# Swapping side chains on a minibinder for a Trp operon repressor family protein

Our target belongs to the Trp operon repressor family: MQLEKLKGKGLEQLFEAVLSLETMEECYQFFDDLCTVNEMQSLAQRLEVARMLRKGFTYNQIEAETGASTATISRVKRCLNYGNDGYQMALERIGK

We start from this 64-residue minibinder: SKAKKKEIIDLAREELKAAIAAGGDEEDLSDVFHLIAPLIDDDDPEIKDEAWSIMSEGLDVLDQ

The predicted pose of the binder on its target:
């Protein structure tokens, strides 16, 4: 796992805070305070790229729809194929 | 065909070398990623593995 490099740097507290969120409004409140607009846009873009890749969209289609670079798409694809199934787990749970 | 896919892989390897020589940034590597993207899920494990080798090397260059 990529995050093992950051082990012991307050990640448990962050994940506890995330797990405590109960509504869409609470997600907006917390992440708006925690993240910059650019950080949120990057996170949202990567999730949409993952969703589209799992649906079989091409790189050209994904670039056109999301504005993501080929590097971003390739990084997400590497995670889908060789990562920890985090995208798959989350997308399945939200029905996407 | 497999022969055509091998030609694309060979081209992508040459483009990767050229991109690294040019500086190895996202713009330089974009053509490489576009060339191999259709092959990274190929049914032939040899083609799939070669395509992923190129993609992984390109991403490693960007992450230096």
């Amino acid at each position: 796992m990529q995050l093992e490099k950051l082990k012991g740097k307050g990640l448990e507290q962050l994940f506890e805070a995330v797990l405590s969120l109960e509504t869409m409004e609470e997600c907006y409140q917390f992440f708006d305070d925690l993240c910059t607009v650019n950080e949120m846009q990057s996170l949202a873009q990567r999730l949409e790229v993952a969703r589209m890749l799992r649906k079989g969209f091409t790189y050209n289609q994904i670039e056109a729809e999301t504005g993501a670079s080929t590097a971003t798409i390739s990084r997400v694809k590497r995670c889908l194929n060789y990562g920890n199934d985090g995208y798959q787990m989350a997308l399945e749970r939200i029905g996407k | 065909s497999k022969a055509k896919k091998k030609e694309i892989i060979d081209l992508a390897r040459e483009e990767l070398k050229a991109a690294i020589a040019a500086g190895g940034d996202e713009e330089d590597l974009s053509d490489v990623f576009h060339l191999i993207a259709p092959l990274i899920d190929d049914d032939d494990p040899e083609i799939k593995d070669e395509a992923w080798s190129i993609m992984s090397e390109g991403l490693d260059v960007l992450d230096q």

Every structure and binding effect here is predicted; none is measured.

## D63Q

We begin with D63Q, in the binder's third helix, and the model suggests it leaves affinity far lower. The binder's Asp63 forms salt bridges with the target's Arg75 and Arg78. With glutamine, the variant cannot be placed reliably, perhaps because a neutral amide cannot replace that charge pairing. The starting design remains our incumbent.

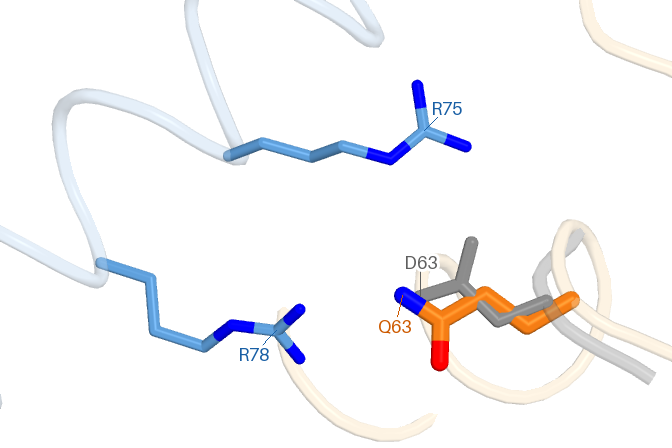
D63Q laid onto the earlier pose, with the old side chain gray, the new one orange, and the target's Arg75 and Arg78 blue. These views use one predicted model apiece and draw its polar contacts as dashes; the text goes by what most predictions agree on, which may be fewer bonds.

## F33L+M55L

With F33L+M55L introduced, predicted affinity falls steeply. In the incumbent, Phe33 on helix 2 rests against the target's Thr70 and Ala71, and Met55 on helix 3 against its Ser74. No trustworthy complex emerges, and this variant cannot separate the two swaps.

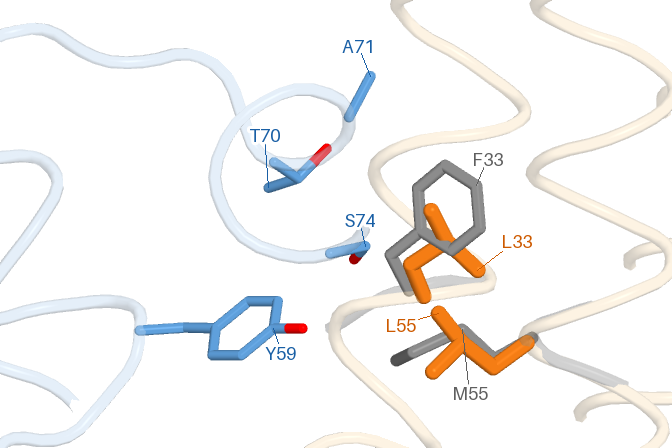
F33L+M55L overlaid on the earlier pose, beside target Tyr59, Thr70, Ala71 and Ser74.

## S30D

S30D, on helix 2, gives us a stronger predicted binder. Serine and aspartate both hydrogen-bond to the target's Thr70, and aspartate even brings its negative charge near the target's Glu63, so the contacts don't explain the gain. We carry S30D forward.

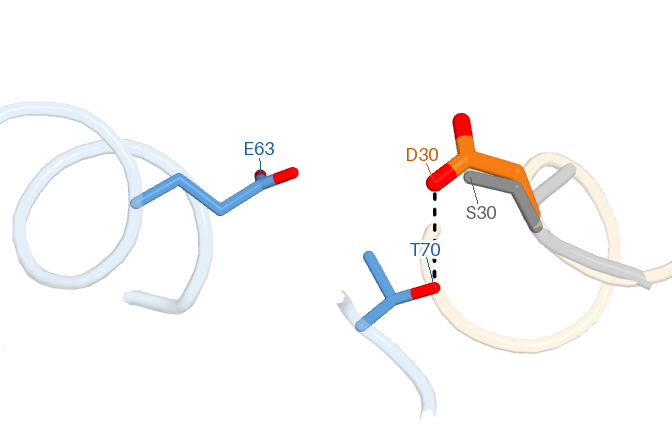
S30D with target Glu63 and Thr70.

## D30N

The model suggests that D30N leaves affinity far below the new incumbent's. Asparagine removes the repulsion, keeps hydrogen bonding to the target's Thr70, and reaches the backbone of its Ala71. Yet the binder's Glu26 loses its salt bridge to target Arg75. Since aspartate beats both neutral residues, the charge itself may help. Asp30 stays.

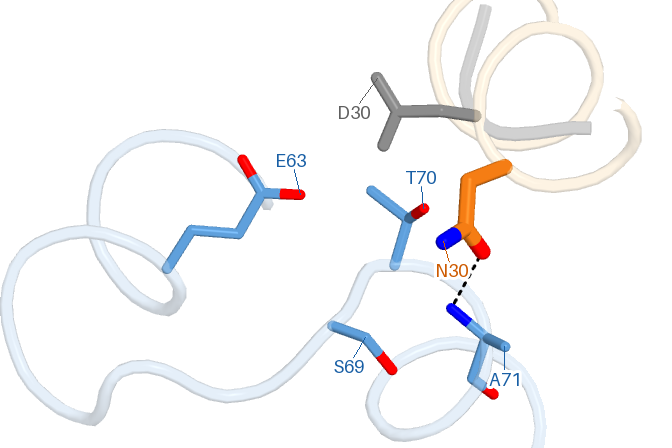
D30N with target Glu63, Ser69, Thr70 and Ala71.

## H34R

With H34R, a turn further along helix 2, computed affinity rises. Histidine hydrogen-bonds to the target's Glu63 and lies against its Thr70. Arginine keeps that packing, makes a salt bridge with Glu63 and hydrogen-bonds to target Asn60, so its reach and charge probably suit this patch. The binder's Phe33 also gains contact with target Ser74. This becomes our incumbent.

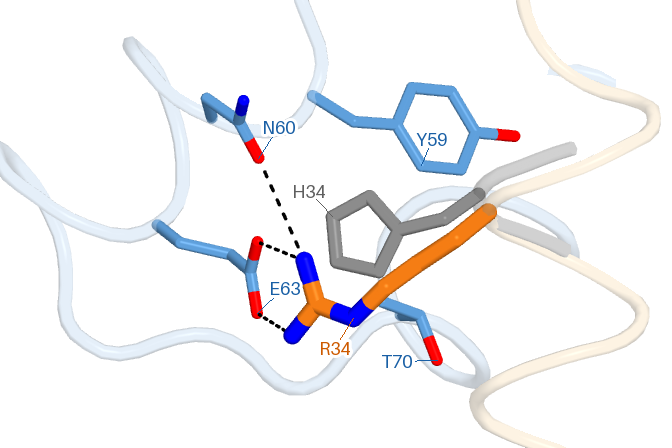
H34R with target Tyr59, Asn60, Glu63 and Thr70.

## F33R

F33R leaves a much weaker binder in the model. The ring covers the target's Thr70, Ala71 and Ser74; arginine adds a hydrogen bond to Thr70 but gives up Ser74. Despite some new contacts elsewhere, the binder's Glu26 lets go of target Ser69, Ala71 and Arg75. A flexible, charged chain seems a poor substitute for a flat ring.

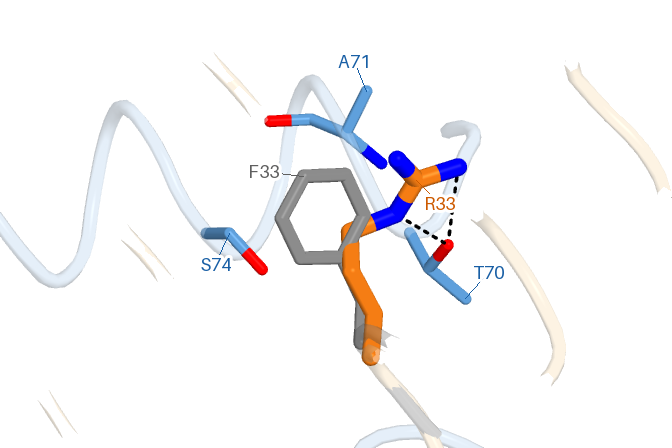
F33R with target Thr70, Ala71 and Ser74.

## W52E+M55L

The model suggests that W52E+M55L, both on helix 3, lowers affinity. Tryptophan spreads across the target's Lys77, Arg78, Asn81 and Tyr82, while glutamate retains only Tyr82, adding a hydrogen bond there. The binder's Leu55 keeps target Ser74 and, along with binder Ser56, picks up target Arg78. Lost packing may outweigh those gains, though neither swap is isolated here.

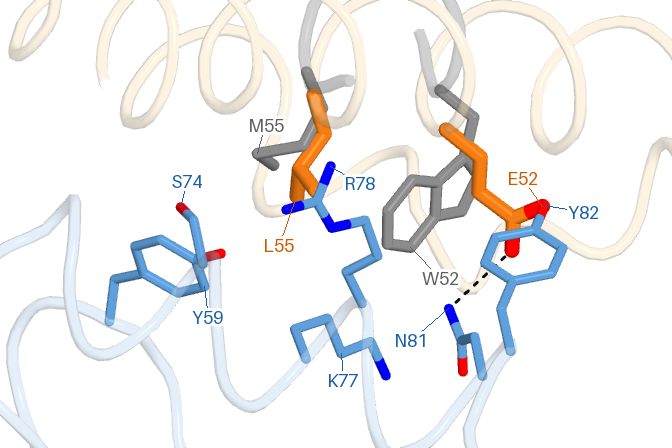
W52E+M55L with target Tyr59, Ser74, Lys77, Arg78, Asn81 and Tyr82.

## F33S

With F33S introduced, modelled affinity drops sharply. Serine only grazes the target's Thr70 and Ser74, where the ring sits snugly. The binder's Glu26 and Asp63 also lose salt bridges, to target Arg75 and Arg78 respectively. We might infer that the ring helps seat the wider interface.

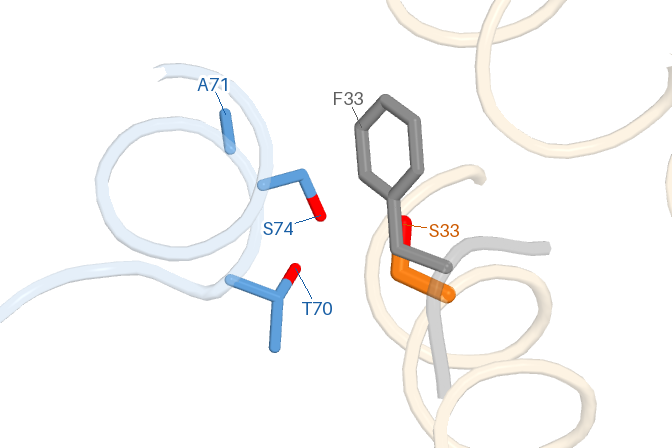
F33S with target Thr70, Ala71 and Ser74.

## F33L+D41S

F33L+D41S, both on helix 2, makes a far weaker predicted binder. We give up the aromatic ring and the charge that pairs the binder's Asp41 with target Lys77. Either loss could matter, and there is no dependable complex to inspect.

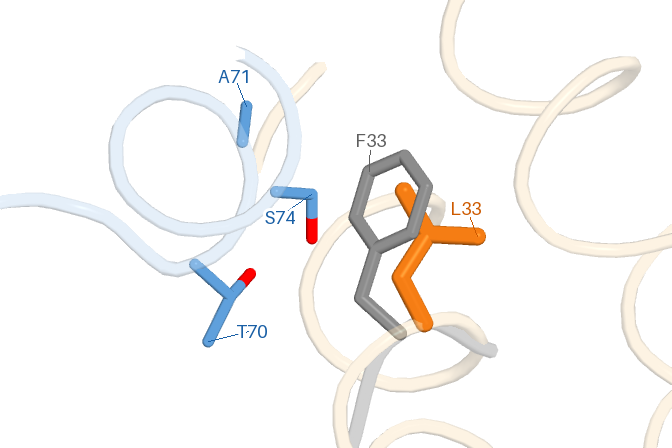
F33L overlaid on the earlier pose, beside target Thr70, Ala71 and Ser74.

## I40T+K48H

The model suggests that I40T+K48H leaves affinity higher. On helix 2, isoleucine leans against the target's Lys77; threonine hydrogen-bonds to it, and now so does the backbone of the binder's Ala37. On helix 3, histidine brushes target Tyr82, where lysine has no lasting contact. Polar partners may suit Lys77 better, but we can't divide the credit. Both swaps join the incumbent.

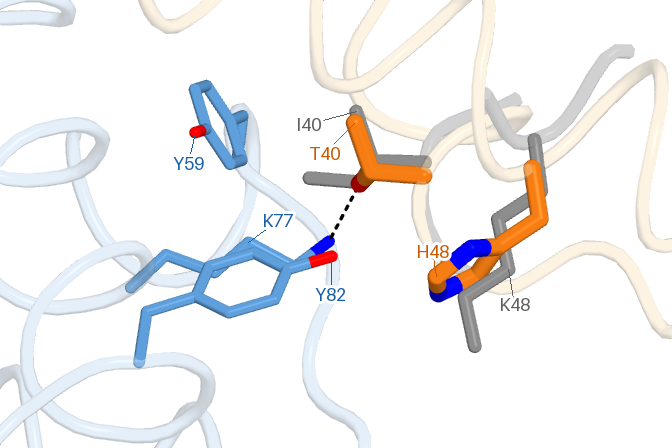
I40T+K48H with target Tyr59, Lys77 and Tyr82.

## D25T

With D25T introduced, expected affinity holds about steady. Neither residue at this binder loop position keeps in contact with the target, which probably explains the indifference. We keep Asp25.

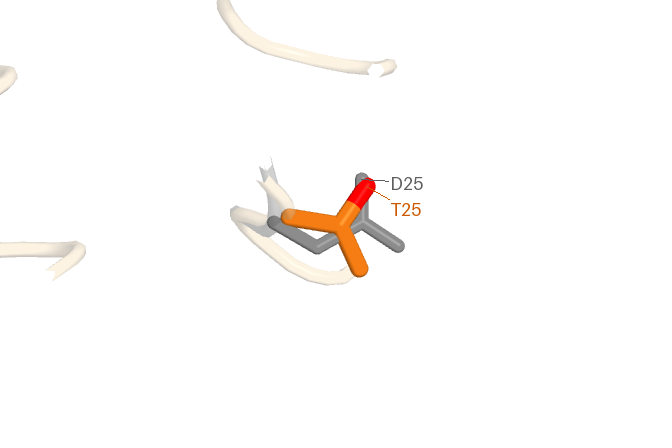
D25T, with no target residue near enough to draw.

## G58A

G58A leaves a roughly equal binder in the model. Alanine generally favors a helix more than glycine does, but at this spot on helix 3 neither consistently engages the target. The incumbent stands.

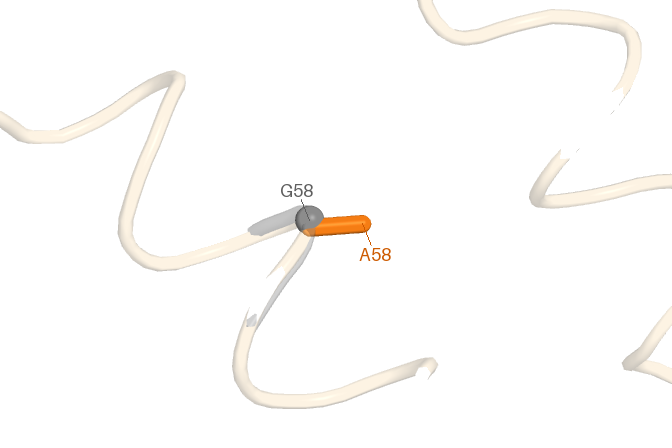
G58A, with no target residue within drawing distance.

## W52I

The model suggests that W52I leaves affinity much lower. Isoleucine still meets the target's Asn81 and Tyr82, but misses its Lys77 and Arg78. The binder's Glu26 and Ala37 lose their polar contacts too. Hydrophobicity alone seems insufficient; as with glutamate, tryptophan's breadth may be what is missing.

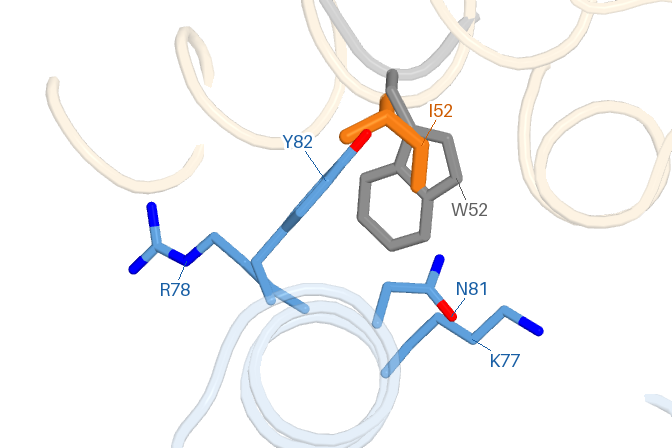
W52I with target Lys77, Arg78, Asn81 and Tyr82.

## H48I+L59E

With H48I+L59E on helix 3, computed affinity falls a long way. Isoleucine loses histidine's light touch on target Tyr82. The binder's Leu59 nestles against target Ser74, Arg75 and Arg78; glutamate gives up Ser74 and forms a salt bridge with Arg78. Meanwhile the binder's Glu26 loses its bridge to Arg75, and its Asp60 and Asp63 lose theirs to Arg78. The new acid may compete with its neighbours, though both swaps could contribute.

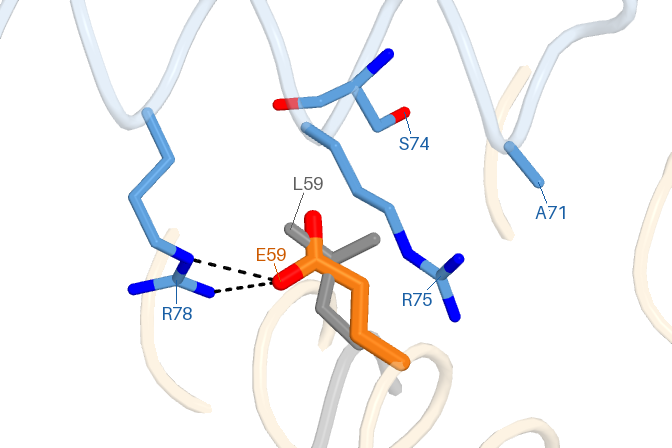
L59E with target Ala71, Ser74, Arg75 and Arg78.

## R34H+L59Y

R34H+L59Y leaves a far weaker predicted binder, with no convincing bound arrangement. Histidine removes the arginine that pairs with target Glu63, undoing an earlier gain. Tyrosine might crowd the space leucine fills, but we can't tell its share.

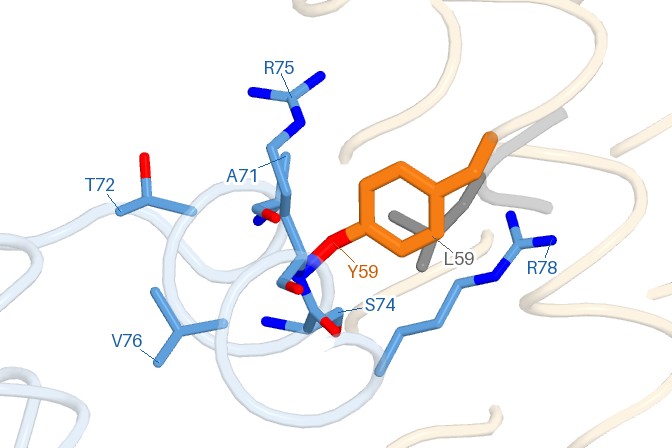
L59Y overlaid on the earlier pose, beside target Ala71, Thr72, Ser74, Arg75, Val76 and Arg78.

## M55L

The model suggests that M55L alone leaves affinity about where it is. Leucine sits against the target's Ser74 just as methionine does. That points toward F33L and W52E as the costly swaps in its earlier pairings, although those backgrounds differ. We keep Met55.

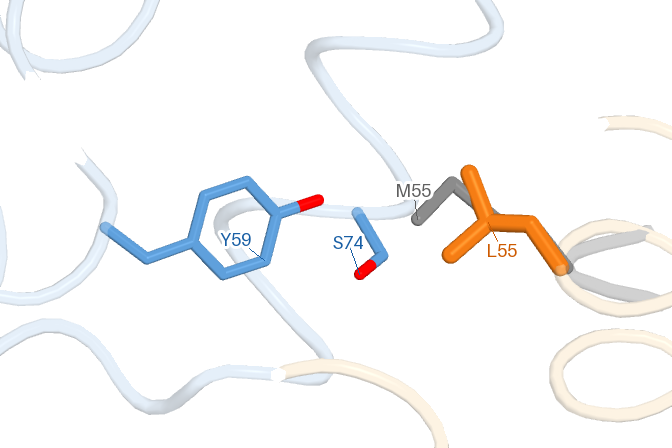
M55L with target Tyr59 and Ser74.

## S30D+H34R+I40T+K48H

Our best design carries S30D+H34R+I40T+K48H. It has a confidently modelled interface and is predicted to bind far better than the start.

Here is its sequence: SKAKKKEIIDLAREELKAAIAAGGDEEDLDDVFRLIAPLTDDDDPEIHDEAWSIMSEGLDVLDQ

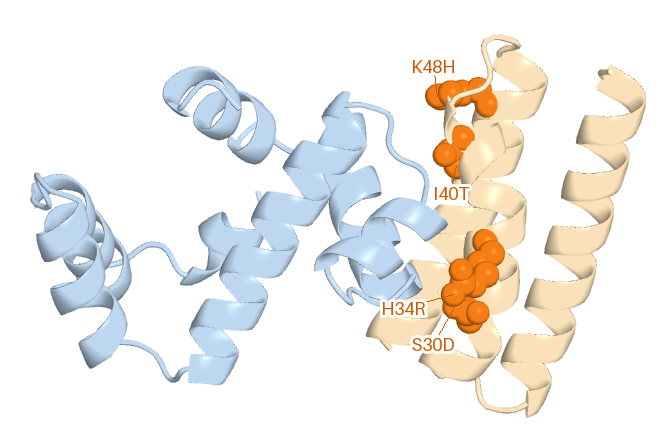
The whole final complex, target pale blue and binder pale orange, with side chains changed from the start as orange spheres.

So what does this target want? The predictions favor two aromatic anchors on the binder: Phe33 over target Thr70, Ala71 and Ser74, and Trp52 across target Lys77, Arg78, Asn81 and Tyr82. The binder's Leu59 adds packing, and its position 55 accepts methionine or leucine.

Around that core, they favor aspartate at binder position 30, and arginine at 34 facing target Asn60 and Glu63. The binder's Thr40, tested only together with His48, joins its Asp41 in giving target Lys77 polar partners. Its acids Glu26, Asp60 and Asp63 hold the target's Arg75 and Arg78 between them.

The predictions discourage replacing either aromatic anchor or neutralizing the binder's Asp30 or Asp63. Less certainly, since the evidence comes from paired swaps, they discourage glutamate or tyrosine at position 59. And they favor judging each swap across the whole interface, because a new contact in one place can come with lost salt bridges in another.